# Fitting a minibinder to an IPExxxVDY family protein

The target is an IPExxxVDY family protein from Bacteroidota, or possibly one domain of it.

Target sequence: MNKKNIKVDFEYDYDFLLVGICTPLKEYTLSYLLNKQLQTSLKRSQKDVAMTFDDGLEKGKFSQYEFWDEQFQNQWYLIANTCKVLCAEEIQNQGTIFDGHTQNRKKVKKLIPENANTDYFLQIHGIFTEEAKLNLLKKIKNLERIVSAHFITIAELKSKENLII

The starting binder is a helical miniprotein of 70 residues: NEFLNEVNDEIAEEFVEFFKQYAPGSSEELLKFVEEKEKEGLSSKEILKELIEYFDIDDEFIELFLESRQ

Predicted complex (target, then binder):
């Protein structure tokens, strides 16, 4: 069971732009390249997006980058959709010798499981013209090593409250 | 490999400063990692080697760092 820290979803307005990015790039490489391409200053946030799994037995953190664009009054976030969680396996094997080989055993967890093929979300708060939205997407897609990028309709996400920063 | 063969302490320190903005977790984690290795007596080059392995830093990011120095 996955647990989220924020409980304001009944009145929360999901009025932000959301781009899903599929890329083999590591988060630090992607954030650097986005900064060059979009002339932003994304930097690693002091707090990652924290979630608990399996009734609190497993804890995961999804990397978060942030940038406040004072000129346009826009708040940018880059959020990883994947984290690796070290799991403690309880061996319920009476009469077996499967011992503590759990070291380096990691489970892959998704922030938005219904969009499992998305590697990163770019979340931007503020007002955009349709032309600005299309130009943003075009610039992202022009980066080498970006497999795909697309706008996401937030209302269609079952796990959208996990994107509340 | 080739980067580590040509790195001196000055370049290693520049890389750590460059990576601070992007470090996994928080900048505190990176600073703690470096401090702990310095207490173990590792040189800046040795710390960089361990940092690359610990944070799984790929060659593509290293190339971007080298380009940024030009």

The site on the target combines a helix bearing Y28, T29 and Y32, a loop running from S41 to D48, and the strand residues K61 and Y65.

All structures and outcomes here come from computation, with nothing measured at the bench. Each trial makes one swap in the current lead, meaning the best design so far.

## The loop after helix 2

Trial 1 is A23P, a predicted regression from the starting design. The binder's A23 hydrogen-bonds through its backbone to target R44. Proline restricts the backbone and lacks an amide hydrogen, so it may distort this loop, but the variant cannot be placed reliably enough to tell.

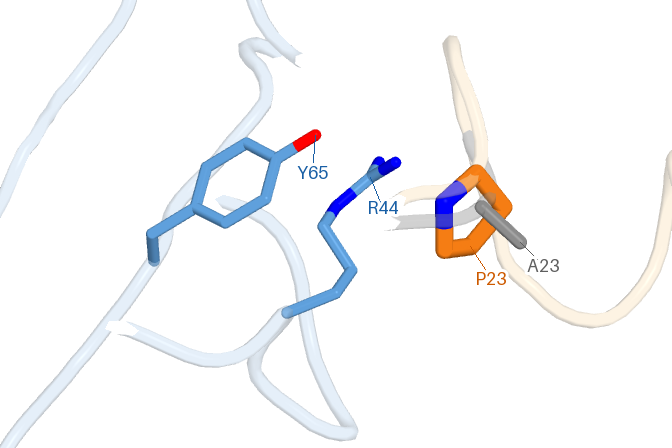
A23P beside target R44 and Y65, with the old side chain gray, the new one orange and target residues blue. In every panel, a dashed line is a polar contact in that particular model; the description keeps to bonds found in a majority of the models.

Carrying A23M in trial 2, the binder forms a weaker predicted interaction than the current lead. Methionine keeps the backbone bond to target R44 but adds no packing, while binder Q21 loses its contacts with target L42 and K43. The long side chain may unsettle its neighbors without finding a place of its own.

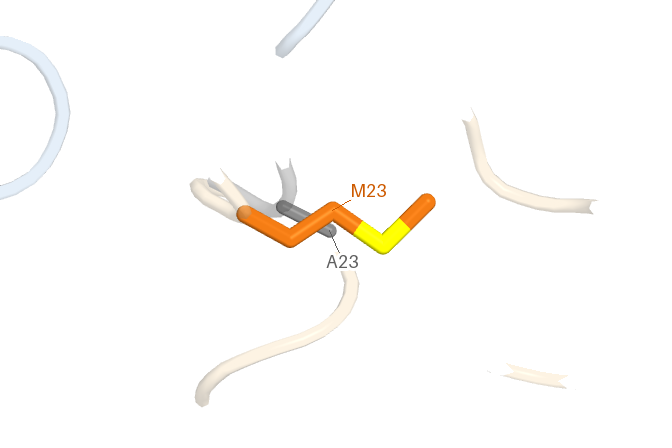
A23M, with no target residue near enough to be drawn.

## Helices 5 and 2 against the target helix

If trial 3's L64V goes ahead, the current lead is expected to remain the better binder. On binder helix 5, L64 rests against target Y32 and L33. Valine is a carbon shorter and reaches only Y32, so lost hydrophobic contact is the probable cost.

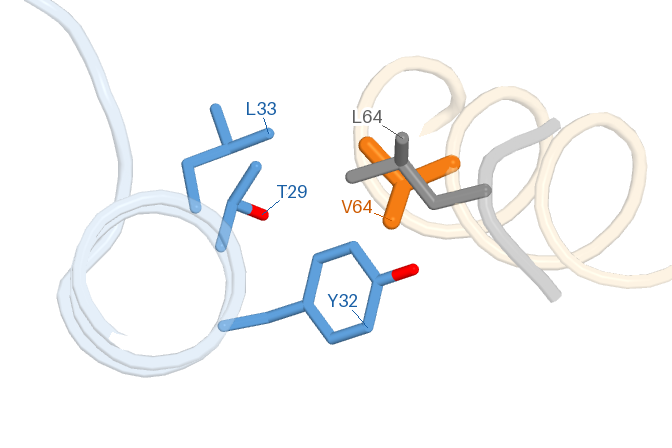
L64V with target T29, Y32 and L33.

Trial 4 evaluates Y22M, which hurts predicted binding. On binder helix 2, Y22 nestles among target Y28, S31, Y32 and Y65, and its backbone hydrogen-bonds to Y65. Methionine retains only Y28 and Y32, and neighboring Q21 lets go of the target loop. New contacts from binder D58 and E60 to target K26 and L25, respectively, do not compensate. A broad ring seems to fill this space better than a flexible chain.

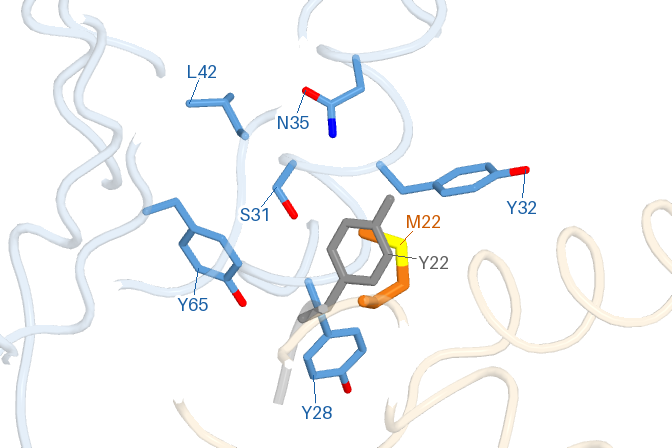
Y22M among target Y28, S31, Y32, N35, L42 and Y65.

In trial 5, variant Y22F is modelled as a compromised binder. Phenylalanine lacks only the hydroxyl and preserves this position's contacts, though binder Q21 loses those with target L42 and K43. The hydroxyl may help seat the helix, but the contacts offer no firm explanation. The starting design remains the current lead.

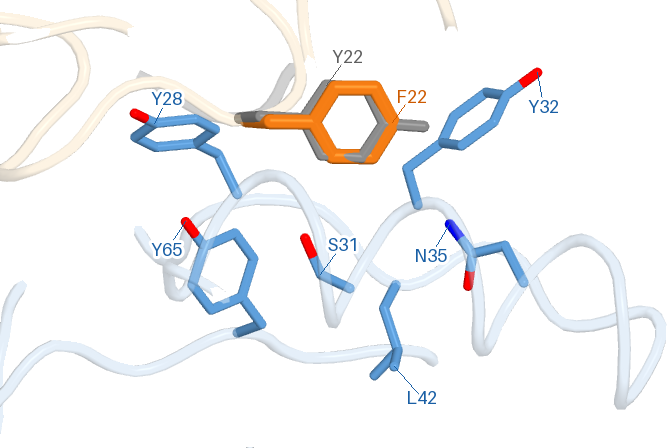
Y22F among target Y28, S31, Y32, N35, L42 and Y65.

## Along the target loop

S26E, in trial 6, is likely an improvement in predicted binding. In the binder's loop, S26 only grazes target S45 and Q46. Glutamate reaches farther, lying against target K47 and K61, hydrogen-bonding to the backbone of D48 and forming a salt bridge with K61. A negative charge plausibly suits this pair of lysines. S26E is carried forward.

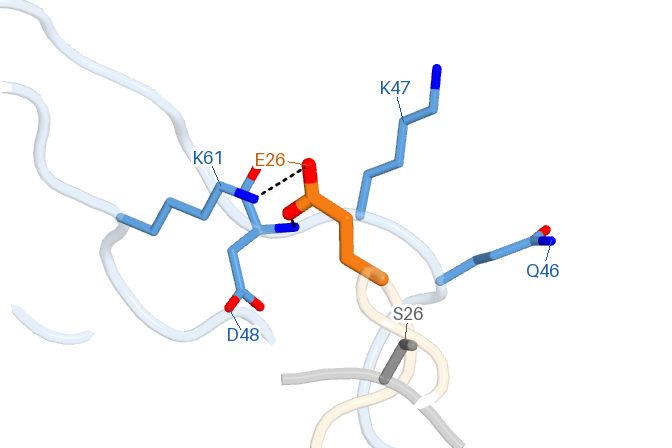
S26E with target Q46, K47, D48 and K61, the old binder superimposed on the new pose.

Trial 7 is Q21E, with essentially no predicted change from the current lead. On binder helix 2, glutamate keeps the backbone-to-backbone bond with target R44 but gives up glutamine's hydrogen bond to the L42 backbone and its packing against K43. This cautions against blaming earlier setbacks on those lost contacts alone. Q21 stays.

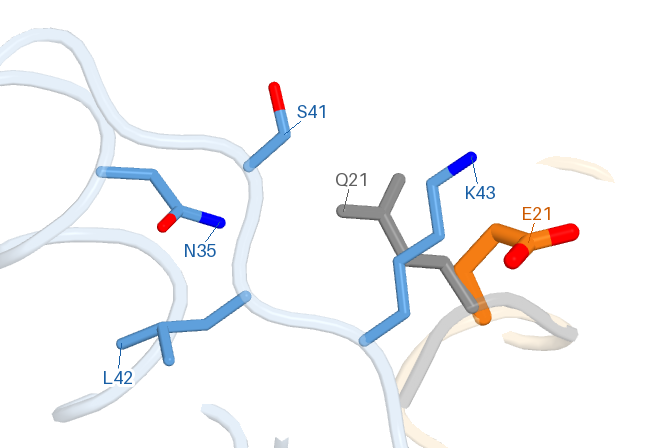
Q21E beside target N35, S41, L42 and K43.

## Helix 5 and the loop before it

With I57L in trial 8, the binder forms a stronger predicted interaction than the current lead. In that lead, loop residue I57 only brushes target Y28, whereas leucine settles against it. The two side chains are isomers, so the gain probably comes from shape, with leucine branching farther from the backbone. I57L joins S26E in the current lead.

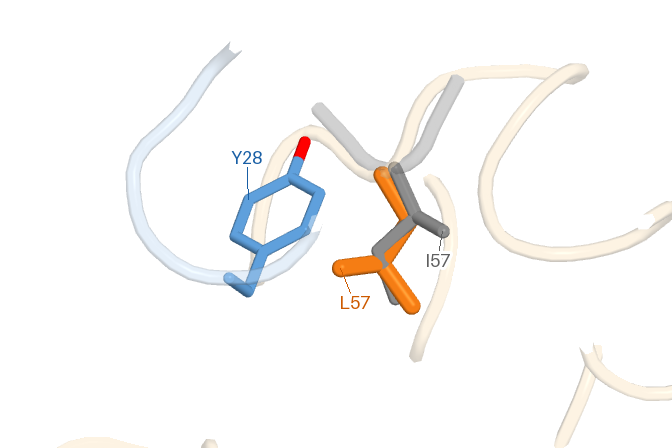
I57L beside target Y28.

If L57M goes ahead in trial 9, the current lead is predicted to be the better binder by far. Methionine still meets target Y28, and binder F19 gains contact with that ring, but binder Y22 loses a hydrogen bond it now makes to target N35. Leucine's shape may position the interface in a way that neither isoleucine nor flexible methionine does.

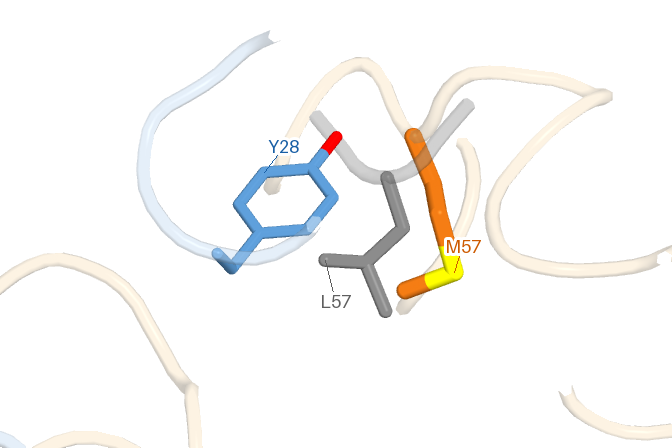
L57M beside target Y28.

Trial 10 tests E60K, which badly hurts computed binding. On binder helix 5, E60 touches target T29 and forms a salt bridge with R145. Lysine keeps T29 and pairs with target E144 instead, while binder F19 gains contact with target Y28. Trading salt bridges does not obviously explain so large a loss, although a positive charge may sit poorly near target R145 and K26.

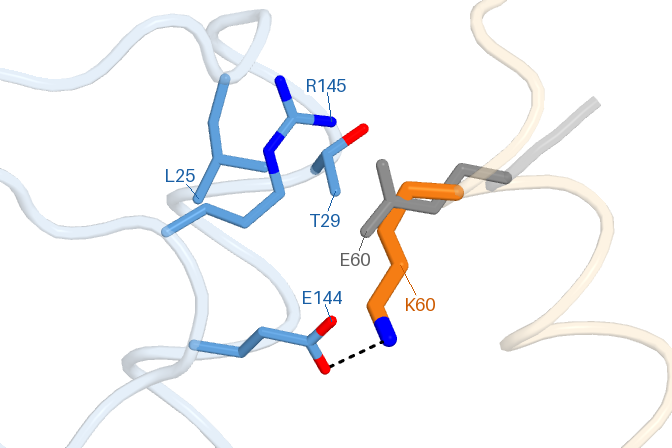
E60K with target L25, T29, E144 and R145.

Variant L64W, in trial 11, is modelled as a severely compromised binder. Leucine fits against target Y32 and L33, whereas the tryptophan variant has no dependable placement. Together with the valine result, this suggests a space suited to a medium-sized side chain.

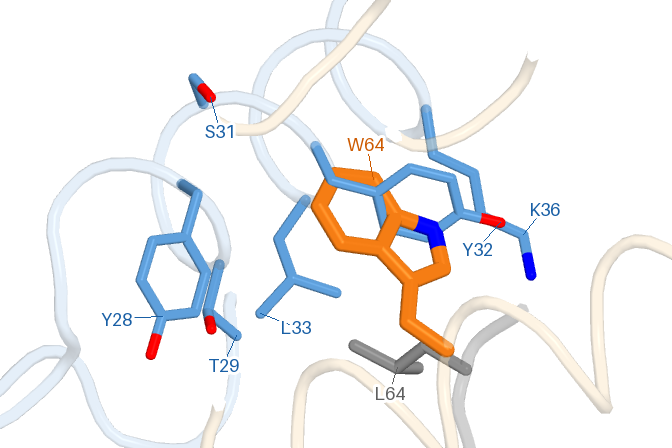
L64W overlaid on the earlier design's pose, with target Y28, T29, S31, Y32, L33 and K36.

## The aromatic patch and its border

Y22F, tried on the updated lead in trial 12, is likely a major setback for predicted binding. Unlike in trial 5, binder Y22 has a hydrogen bond to target N35 to lose. Phenylalanine forfeits it, along with packing against target Y65, and binder Q21 again loses target L42 and K43. Binder F19 and G25 gain contacts with target Y28 and R44, respectively, to little avail. The missing hydroxyl bond may explain the larger penalty.

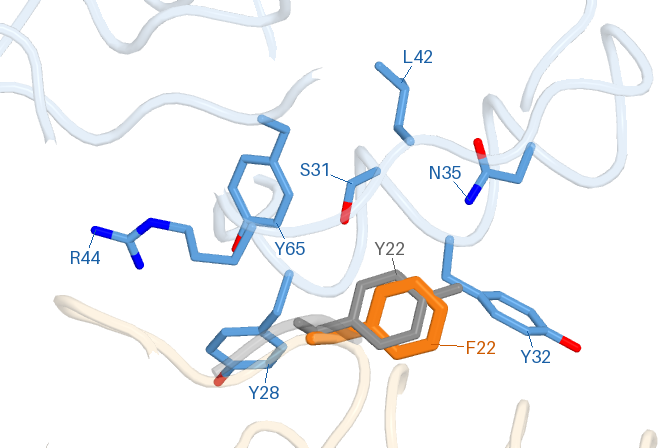
Y22F among target Y28, S31, Y32, N35, L42, R44 and Y65.

Trial 13 is P24K, a large predicted regression from the current lead. The binder's P24 makes scant contact with target R44, yet the lysine variant cannot be positioned with any certainty. Proline may hold the loop in shape, or lysine may be repelled by the arginine.

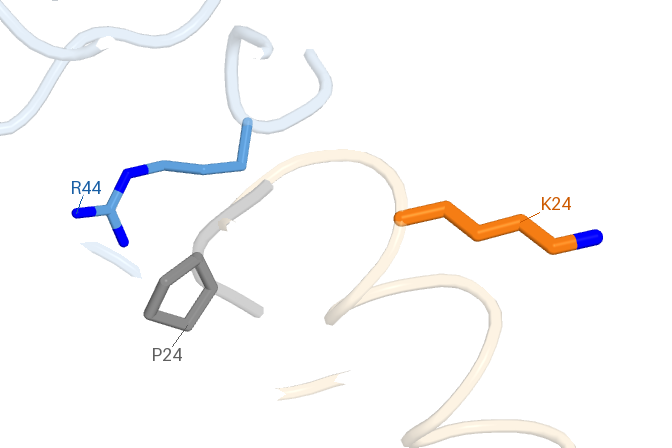
P24K overlaid on the earlier design's pose, with target R44.

Carrying F61D in trial 14, the binder forms a far weaker predicted interaction than the current lead. On binder helix 5, F61 lies against target Y28 and T29. Aspartate still touches Y28 and hydrogen-bonds to it, but loses T29. Elsewhere, binder G25 gains a backbone bond to target R44, and binder E26 presses close to the like-charged target D48. Burying a charge in place of a ring probably costs more than the new bonds repay.

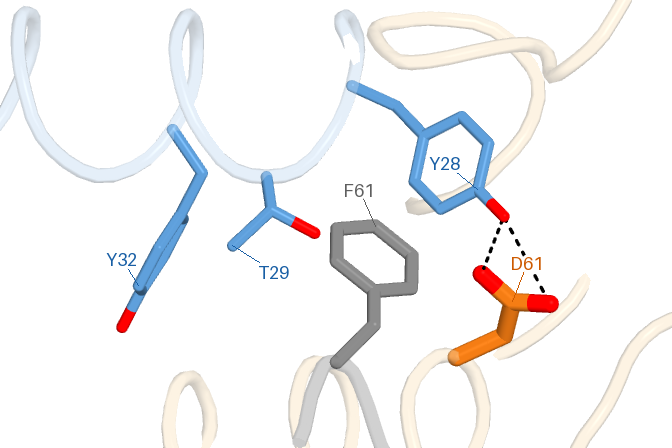
F61D with target Y28, T29 and Y32.

## Around target R44

If A23L goes ahead in trial 15, the current lead is expected to be outperformed. Binder A23 by now only skims target R44, while leucine both leans on it and makes a backbone hydrogen bond to it. Binder G25 and S27 also gain contacts with R44, and E26 regains packing against target K61. Leucine may fit arginine's hydrocarbon stem better than proline or methionine, though those were tried on a different lead. A23L is carried forward.

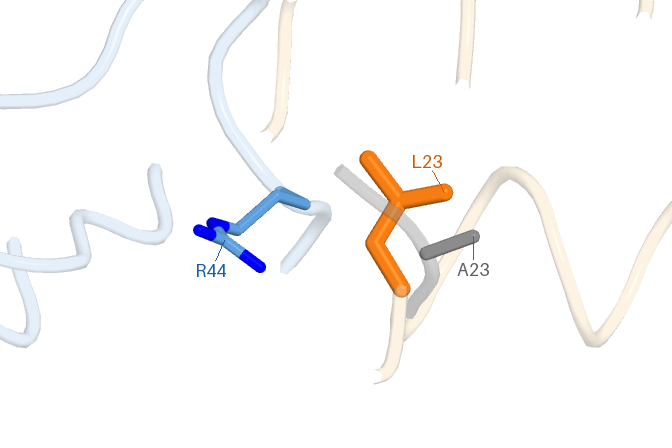
A23L beside target R44.

Trial 16 evaluates K20I, which sharply hurts predicted binding. On binder helix 2, K20 hardly reaches target K43 and R44, and isoleucine makes no consistent contact. However, binder L23 and S27 lose their packing against R44, and S27 loses a hydrogen bond to the backbone of target S45. The effect appears indirect: a beta-branched residue may disturb the helix and the loop after it. K20 stays.

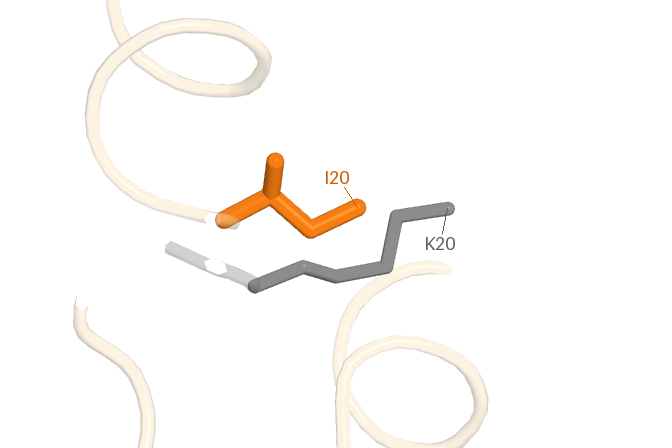
K20I, with no target residue near enough to be drawn.

## The whole interface

The best design is A23L+S26E+I57L. Its interface is modelled with confidence, and it is predicted to bind far better than the start.

Final sequence: NEFLNEVNDEIAEEFVEFFKQYLPGESEELLKFVEEKEKEGLSSKEILKELIEYFDLDDEFIELFLESRQ

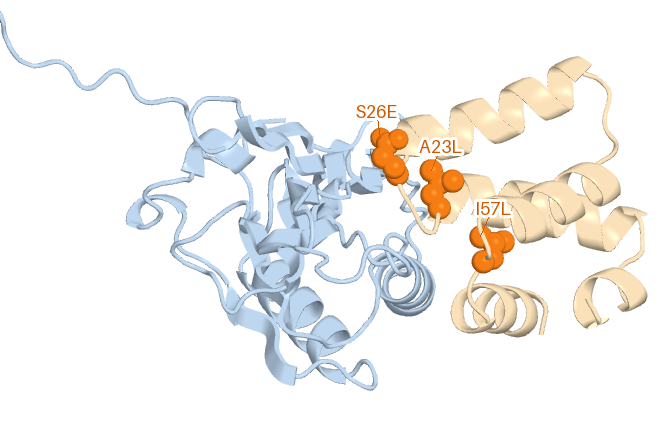
The final complex, with the target pale blue, the binder pale orange and the side chains changed from the start as orange spheres.

Against the target helix, the predictions favor tyrosine at binder position 22, with its hydroxyl available to target N35, phenylalanine at 61 and a medium-sized leucine at 64. They also favor leucine at 57, although it is not among the final model's direct contacts. Glutamate is preferred to lysine at 60, where it ends up pairing with target K26 and hydrogen-bonding to T29.

Along the target loop, they favor leucine at binder position 23 against target R44 and glutamate at 26 beside target K61, supported by hydrogen bonds from binder Q21, G25 and S27.

The binder swaps they disfavor remove the ring or hydroxyl at 22, shrink or enlarge 64, put aspartate at 61, place proline at 23, or use methionine at 23 or 57. They also favor keeping K20 and P24, which seem to matter more than their light contacts at the time of testing would suggest.